Student: The target is a cupin type-2 domain-containing protein from Actinomycetes.

Target sequence: MEDQVWQPLVTVEGLPLTGGEGRFRLLETAESGLAYLIHYPAGVASPTHAHDHDSIVYVLSGRIRGTVDGVEAELEPGASILHPRGVDHHVEALTDSMWVEFKSPLPRRPPIA

Starting antibody Fv: VH: QVQLVQSGAEVKKPGSSVKVSCKASGGLFNHLSVSWVRQAPGQGLEYLGWIFPNNGRTKYNEKFKGRVTITADKSTSTAYMELSSLRSEDTAVYYCARPPSGGGGKSGRLAYWGQGTMVTVSS VL: DVVMTQSPLSLPVTLGQPASISCRSSQSLVQNNGKNYLYWFQQRPGQSPRRLIYKASNRDSGVPDRFSGSGSGTDFTLKISRVEAEDVGVYYCMQGIQSLRTFGQGTKLEIK

Backbone model:
């Protein structure tokens, strides 16, 4: 059997990315939530958005810049950040970057595509 | 149900410093910014700056450059604002504020406010 | 810095009549998501500010439906369809597009 299938990532919460497109894999799904592996080439960014679930970002490689409630932070491998439900956030890859993203409660619609 | 409880009123002399505390409850203190805003008697709201407790990063209104310091203690869920070299025009009510923590889908930006701390600077 | 300008600064209103407060920003408050990062606050005498409206037009929980926000870009309006005695206070607009927030000067609403 094949290990995992990458899918193109072109939208977050129905809003298009800028600077190019990414890719993602669904890692695991449970009743309480799910996890994605996400890859953005350098310069790819999501628009500012909010959603009804929490997201936890854990950076595996590269370097990303994010905002939470309009406040910027940069994250390196091993760093994590919470995107609380109902709070505006975005992510921009400063370099070619890969991270795990946990989402809970389980999104009712695909949050990325 | 985020609650922000601030320290009590202060009377200070010019040239001294004041440190106001803001204790948060019922929320994710480390992961959301805390803002500080002041209001001189009979006047409007003036934004001082913010702290992001997760990493201690701050940003300050340039009007107060060098005089304001904002800090956070994650173990007690408490933010602090210290204003040094006090002048009579620093007499004001000082507020902390923050976005909601979790649930409800409401966007952040100063949704919850502390009760305010009156700081009076007089000679 | 984003400058926020309110008008009028003083607003005497007869009970039961409508009230309207304008807010203009020196820069667009629209993000690439199409949303306007404009916020309205009410401060009753002797109280902390209370947020009424977020992202230009969304009422916070517990805010009466006689309050409504509208506008886009640089021009925004807060309306009260029928002013009640409890609406006395000062109203502030605030931009939330930059991390250092800025407020308008405030509009003092009084009952004639």

Tutor: All structures and outcomes here come from computed predictions, not from measurements.

Student: Numbering each chain sequentially, what does S to P at VH position 33 do?

Tutor: It is predicted to boost binding greatly, and this mutant becomes the current lead. Serine only grazes target D69 and V71, whereas proline packs against both, suggesting that its compact ring fills the space better. VH F52 also gains contact with target V68, and VL S99 with target V71, although VH R57 loses a hydrogen bond.

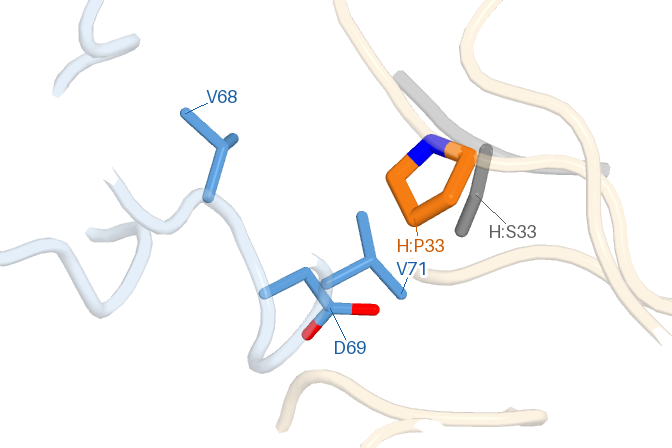
VH position 33, with the old S in gray, the new P in orange and target V68, D69 and V71 in blue. Here and below, any dashes link polar atoms that lie close in one sampled model; a bond that most other predictions lack is treated as absent in the text.

Student: What about N to T at VL position 33?

Tutor: Predicted affinity decreases. Asparagine hydrogen-bonds to the backbone of target T48, while threonine only brushes that loop, perhaps being too short to make the bond.

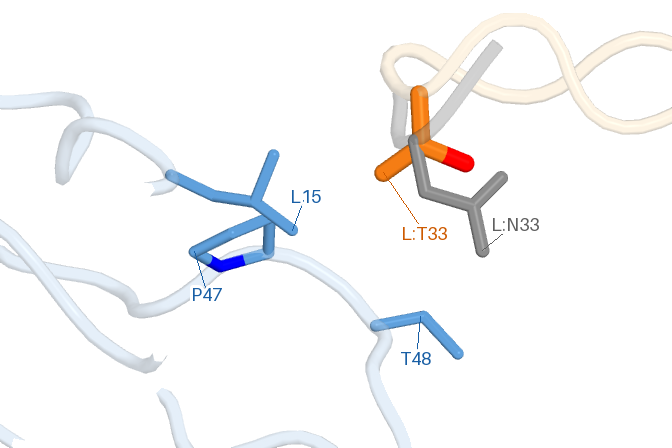
N to T at VL position 33, with target L15, P47 and T48.

Student: And P to Q at VH position 33, K to N at VH 106 and N to D at VL 32?

Tutor: That is a large predicted loss, with no reliable binding pose. Previously, VH P33 rests on target D69 and V71, and VL N32 hydrogen-bonds to the target T48 backbone. Aspartate lacks asparagine's amide donor, but no single mutation can be blamed.

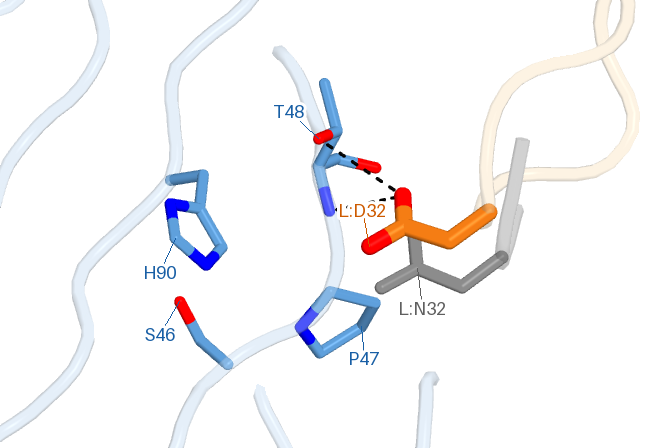
N to D at VL position 32, with target S46, P47, T48 and H90.

Student: How does P to G at VH position 99 fare?

Tutor: It is predicted to be tolerated, leaving the current lead unchanged. Packing against target D69 fades, but VH F52 gains contact with target V71, which may compensate.

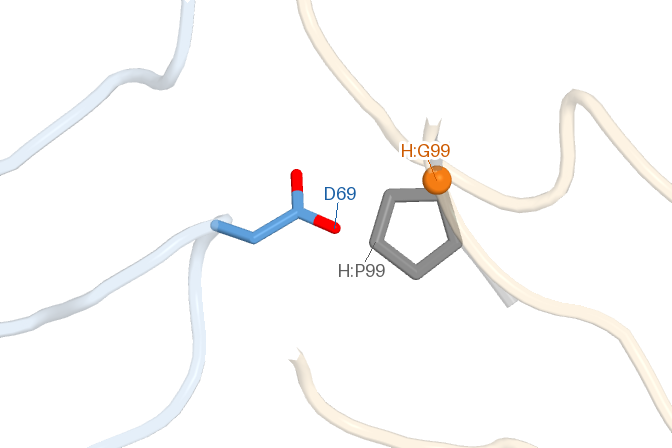
P to G at VH position 99, with target D69.

Student: What about G to L at VH position 104 with N to Q at VL 33?

Tutor: The pair is predicted to diminish binding. Neither residue at VH 104 steadily touches the target. At VL 33, glutamine reaches target L15 but gives up the backbone bond to target T48, hinting that the amide's placement matters.

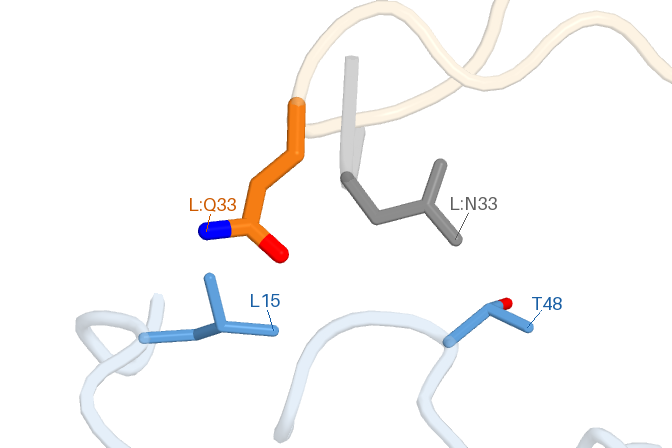
N to Q at VL position 33, with target L15 and T48.

Student: And in VH, W to I at position 50, G to Q at 103 and R to H at 109?

Tutor: These are predicted to be very damaging. In the current lead, VH W50 covers target V71, and VH R109 forms salt bridges with target D69 and D88. Shorter, mostly neutral histidine probably cannot span those acids, though the mutant's pose is too uncertain to tell.

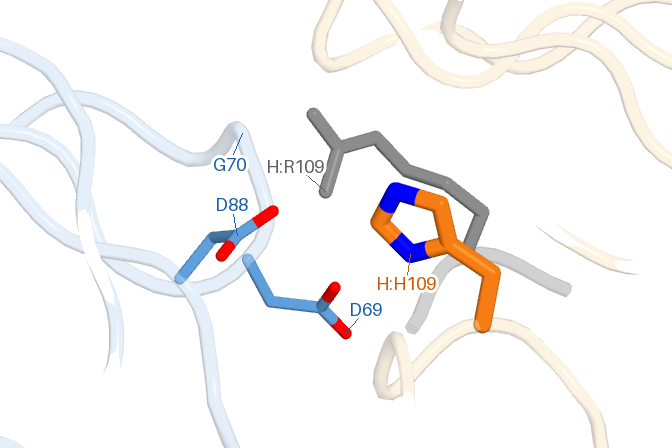
R to H at VH position 109, with target D69, G70 and D88.

Student: What of P to L at VH position 99, G to A at VH 105 and N to L at VL 32?

Tutor: They bring a predicted loss. Leucine at VL 32 keeps neither the packing on target P47 nor the hydrogen bond to target T48. VH 99 loosens against target D69, VH 105 loses its light touch on target G86, and VH R109 loses hydrogen bonds to target D69.

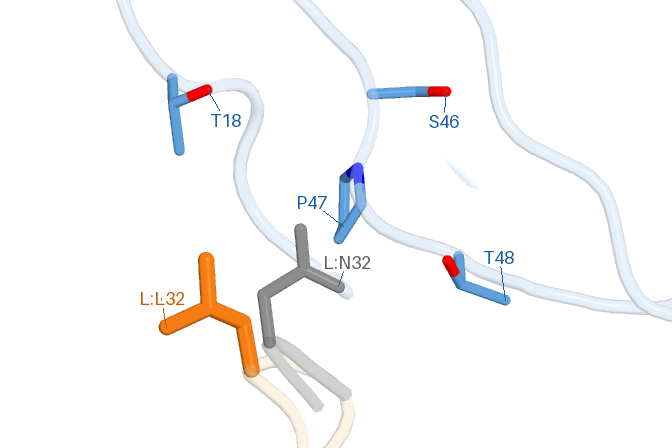
N to L at VL position 32, with target T18, S46, P47 and T48.

Student: How about P to M at VH position 33 with R to Y at VH 57?

Tutor: Predicted affinity decreases sharply, and no dependable pose emerges. VH R57 only skims target E72 through E74, so losing proline's fit against target D69 and V71 is a plausible but unproven cause.

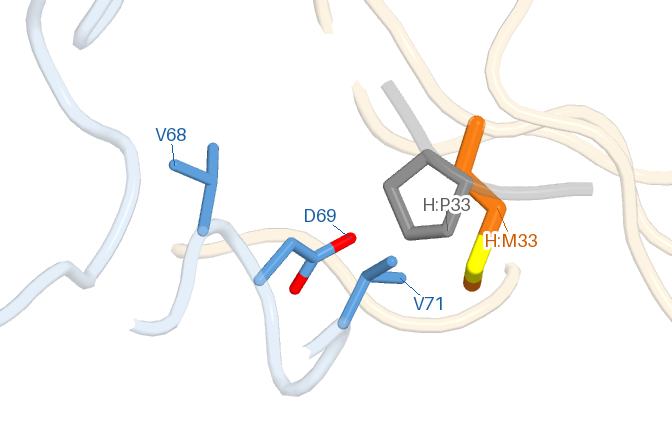
P to M at VH position 33, with target V68, D69 and V71.

Student: And P to I at VH position 33 with F to V at VH 52?

Tutor: This is predicted to be very harmful. VH F52 lies against target V68 and I81, a hydrophobic patch that valine may be too small to cover. The proline goes too, and the new contacts cannot be assigned reliably.

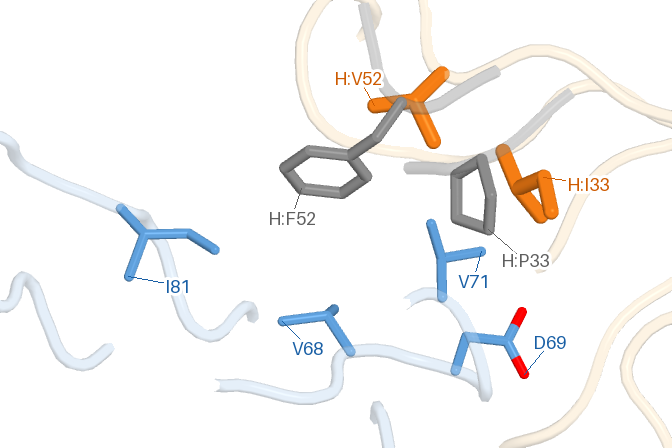
P to I at VH position 33 and F to V at VH 52, with target V68, D69, V71 and I81.

Student: What about N to T at VH position 55 with P to G at VH 99?

Tutor: The pair is predicted to be advantageous and becomes the current lead. Glycine again loosens contact with target D69 while VH F52 picks up target V71. Since glycine alone is neutral, threonine probably contributes, but it only grazes target A73, as asparagine does, so the contacts do not explain the gain.

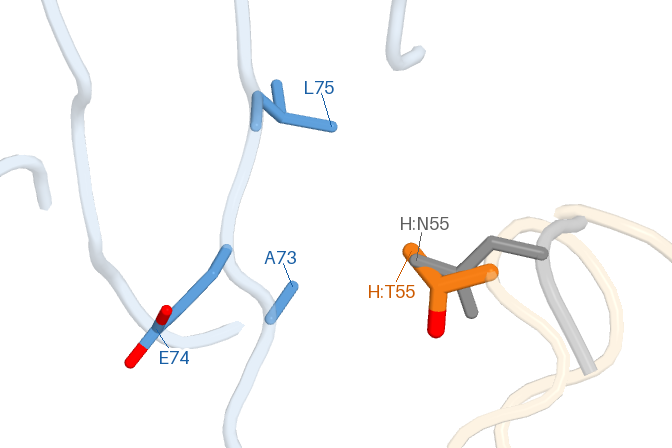
N to T at VH position 55, with target A73, E74 and L75.

Student: And L to V at VH position 32 with G to Y at VH 108?

Tutor: A large predicted loss follows, without a trustworthy pose. Valine may fall short of target V87, which leucine reaches, and tyrosine may crowd target D69 where glycine fits.

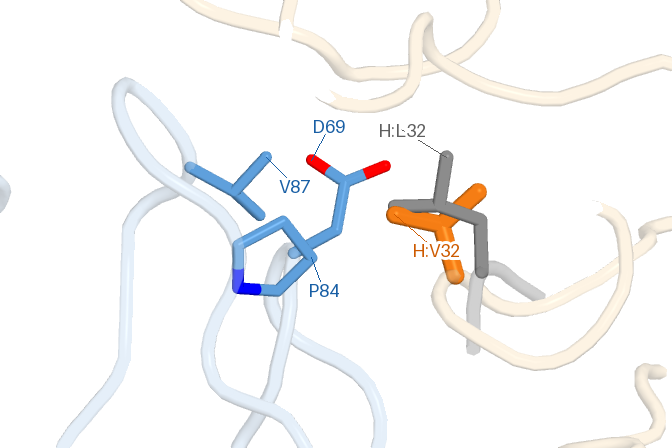
L to V at VH position 32, with target D69, P84 and V87.

Student: What happens with R to Q at VH position 109 and R to N at VL 101?

Tutor: They are predicted to diminish binding greatly. Glutamine still touches target D69 but, being uncharged, loses the salt bridges to it and target D88. VL 101 also loses its hydrogen bonds to the target backbone at D69 and G70. Both charge and reach may matter.

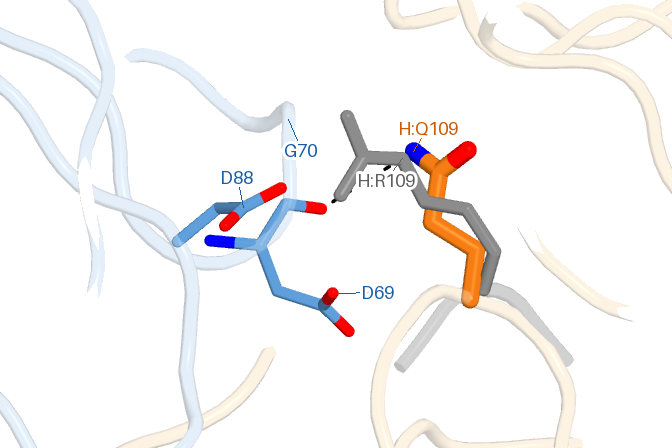
R to Q at VH position 109, with target D69, G70 and D88.

Student: And G to S at VH position 108 with S to M at VL 99?

Tutor: Predicted affinity decreases steeply. VL S99 packs against target V71 and hydrogen-bonds to target E72. Methionine merely leans on that glutamate, whose salt bridge with VH K59 also disappears. Serine at VH 108 adds only glancing contacts, and its share is unclear.

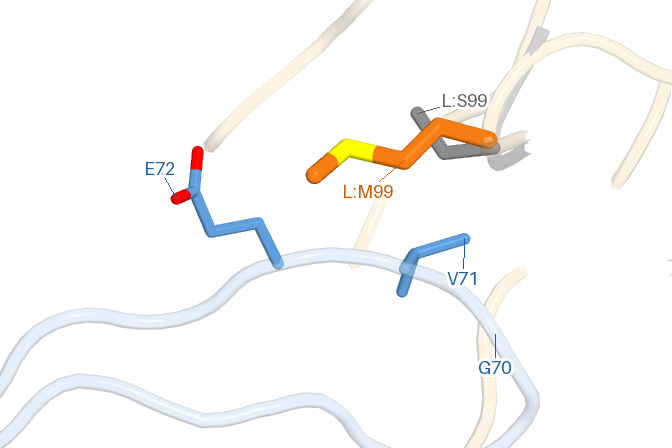
S to M at VL position 99, with target G70, V71 and E72.

Student: In VH, what about P to G at position 100, G to S at 103 and S to H at 107?

Tutor: Together they are predicted to be helpful, and this mutant becomes the current lead. Histidine packs against target G86, which serine only brushes. VH 100 now grazes target V87, while VH 103 still skims target R85. VH S101 gains a hydrogen bond to that arginine's backbone, perhaps because the binder loop settles differently, though no mutation can be credited alone.

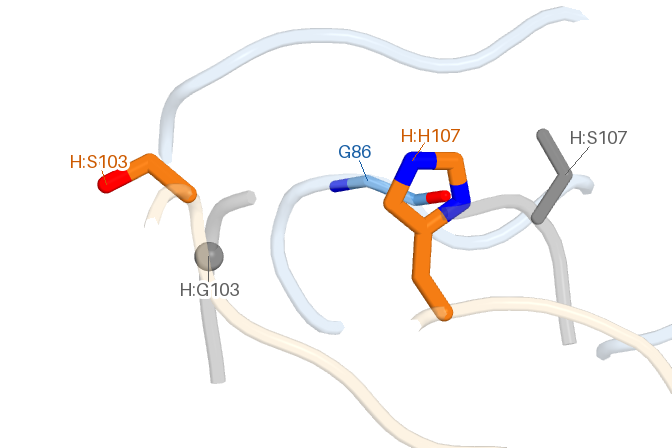
S to H at VH position 107 and G to S at VH 103, with target G86 and the old binder overlaid on the new pose.

Student: How about W to V at VH position 50, S to Y at VH 101 and R to Q at VL 101?

Tutor: The combination is predicted to be highly damaging. Valine still contacts target V71, but VH 101 and VL 101 lose their bonds to the target backbone at R85 and D69, respectively. VH R109 gains a hydrogen bond to target D69 but loses its salt bridge to target D88.

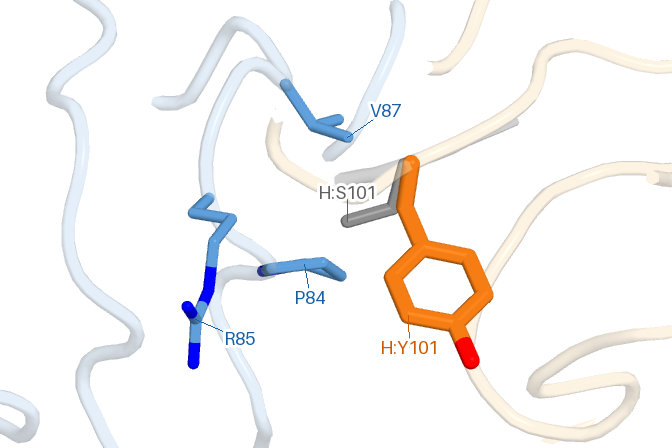
S to Y at VH position 101, with target P84, R85 and V87.

Student: And L to R at VH position 28 with G to S at VH 99?

Tutor: That gives a predicted loss, which the contacts do not explain. Where the old residues make only faint contact, arginine forms a salt bridge with target D54 and packs against target L82, and serine hydrogen-bonds to target D69. New polar contacts may not repay the cost of shedding water.

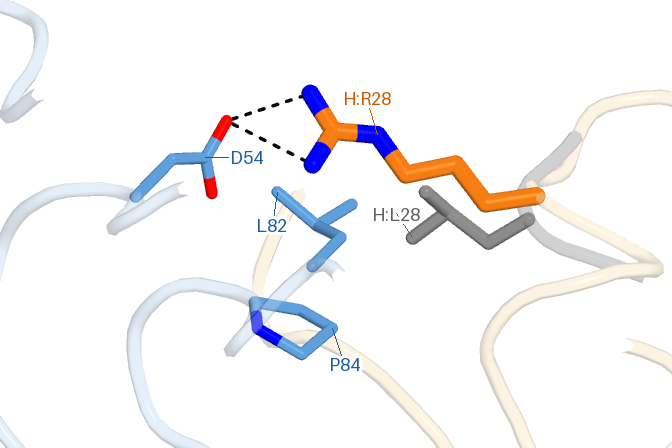
L to R at VH position 28, with target D54, L82 and P84.

Student: What about P to Q at VH position 33 with R to P at VH 109?

Tutor: It is predicted to be severely harmful, and the mutant cannot be placed reliably. Both original residues press against target D69, and proline has no charge to replace arginine's salt bridges.

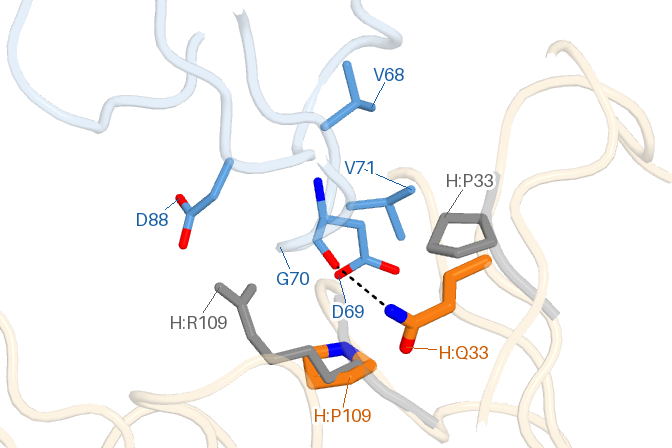
P to Q at VH position 33 and R to P at VH 109, with target V68, D69, G70, V71 and D88.

Student: Which design comes out best overall?

Tutor: The current lead, with a large predicted gain over the start. Its mutations are all in VH: S to P at position 33, N to T at 55, P to G at 99 and 100, G to S at 103, and S to H at 107.

Its sequence: VH: QVQLVQSGAEVKKPGSSVKVSCKASGGLFNHLPVSWVRQAPGQGLEYLGWIFPNTGRTKYNEKFKGRVTITADKSTSTAYMELSSLRSEDTAVYYCARGGSGSGGKHGRLAYWGQGTMVTVSS VL: DVVMTQSPLSLPVTLGQPASISCRSSQSLVQNNGKNYLYWFQQRPGQSPRRLIYKASNRDSGVPDRFSGSGSGTDFTLKISRVEAEDVGVYYCMQGIQSLRTFGQGTKLEIK

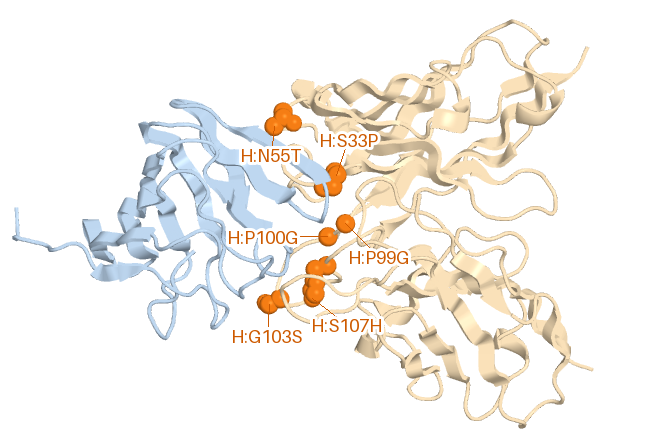
The final complex, with the target pale blue, the binder pale orange and side chains that differ from the start as orange spheres.

Student: So what does this target want from a binder?

Tutor: The predictions favor positive charge at target D69 and D88, with VH R109 bridging both and VL K55 joining the latter. They favor compact proline at VH 33, with aromatic VH W50 and F52, over the hydrophobic patch around target V71. They also favor hydrogen-bond partners for exposed target backbone: VL N32 and N33 for T48, VL R101 for D69, and VH S101 for R85. Small, polar VL S99 appears to suit target E72.

They disfavor replacing VL N33, enlarging VH 33 or 108, and removing VH R109 or VL R101, although most of that evidence comes from combined mutations.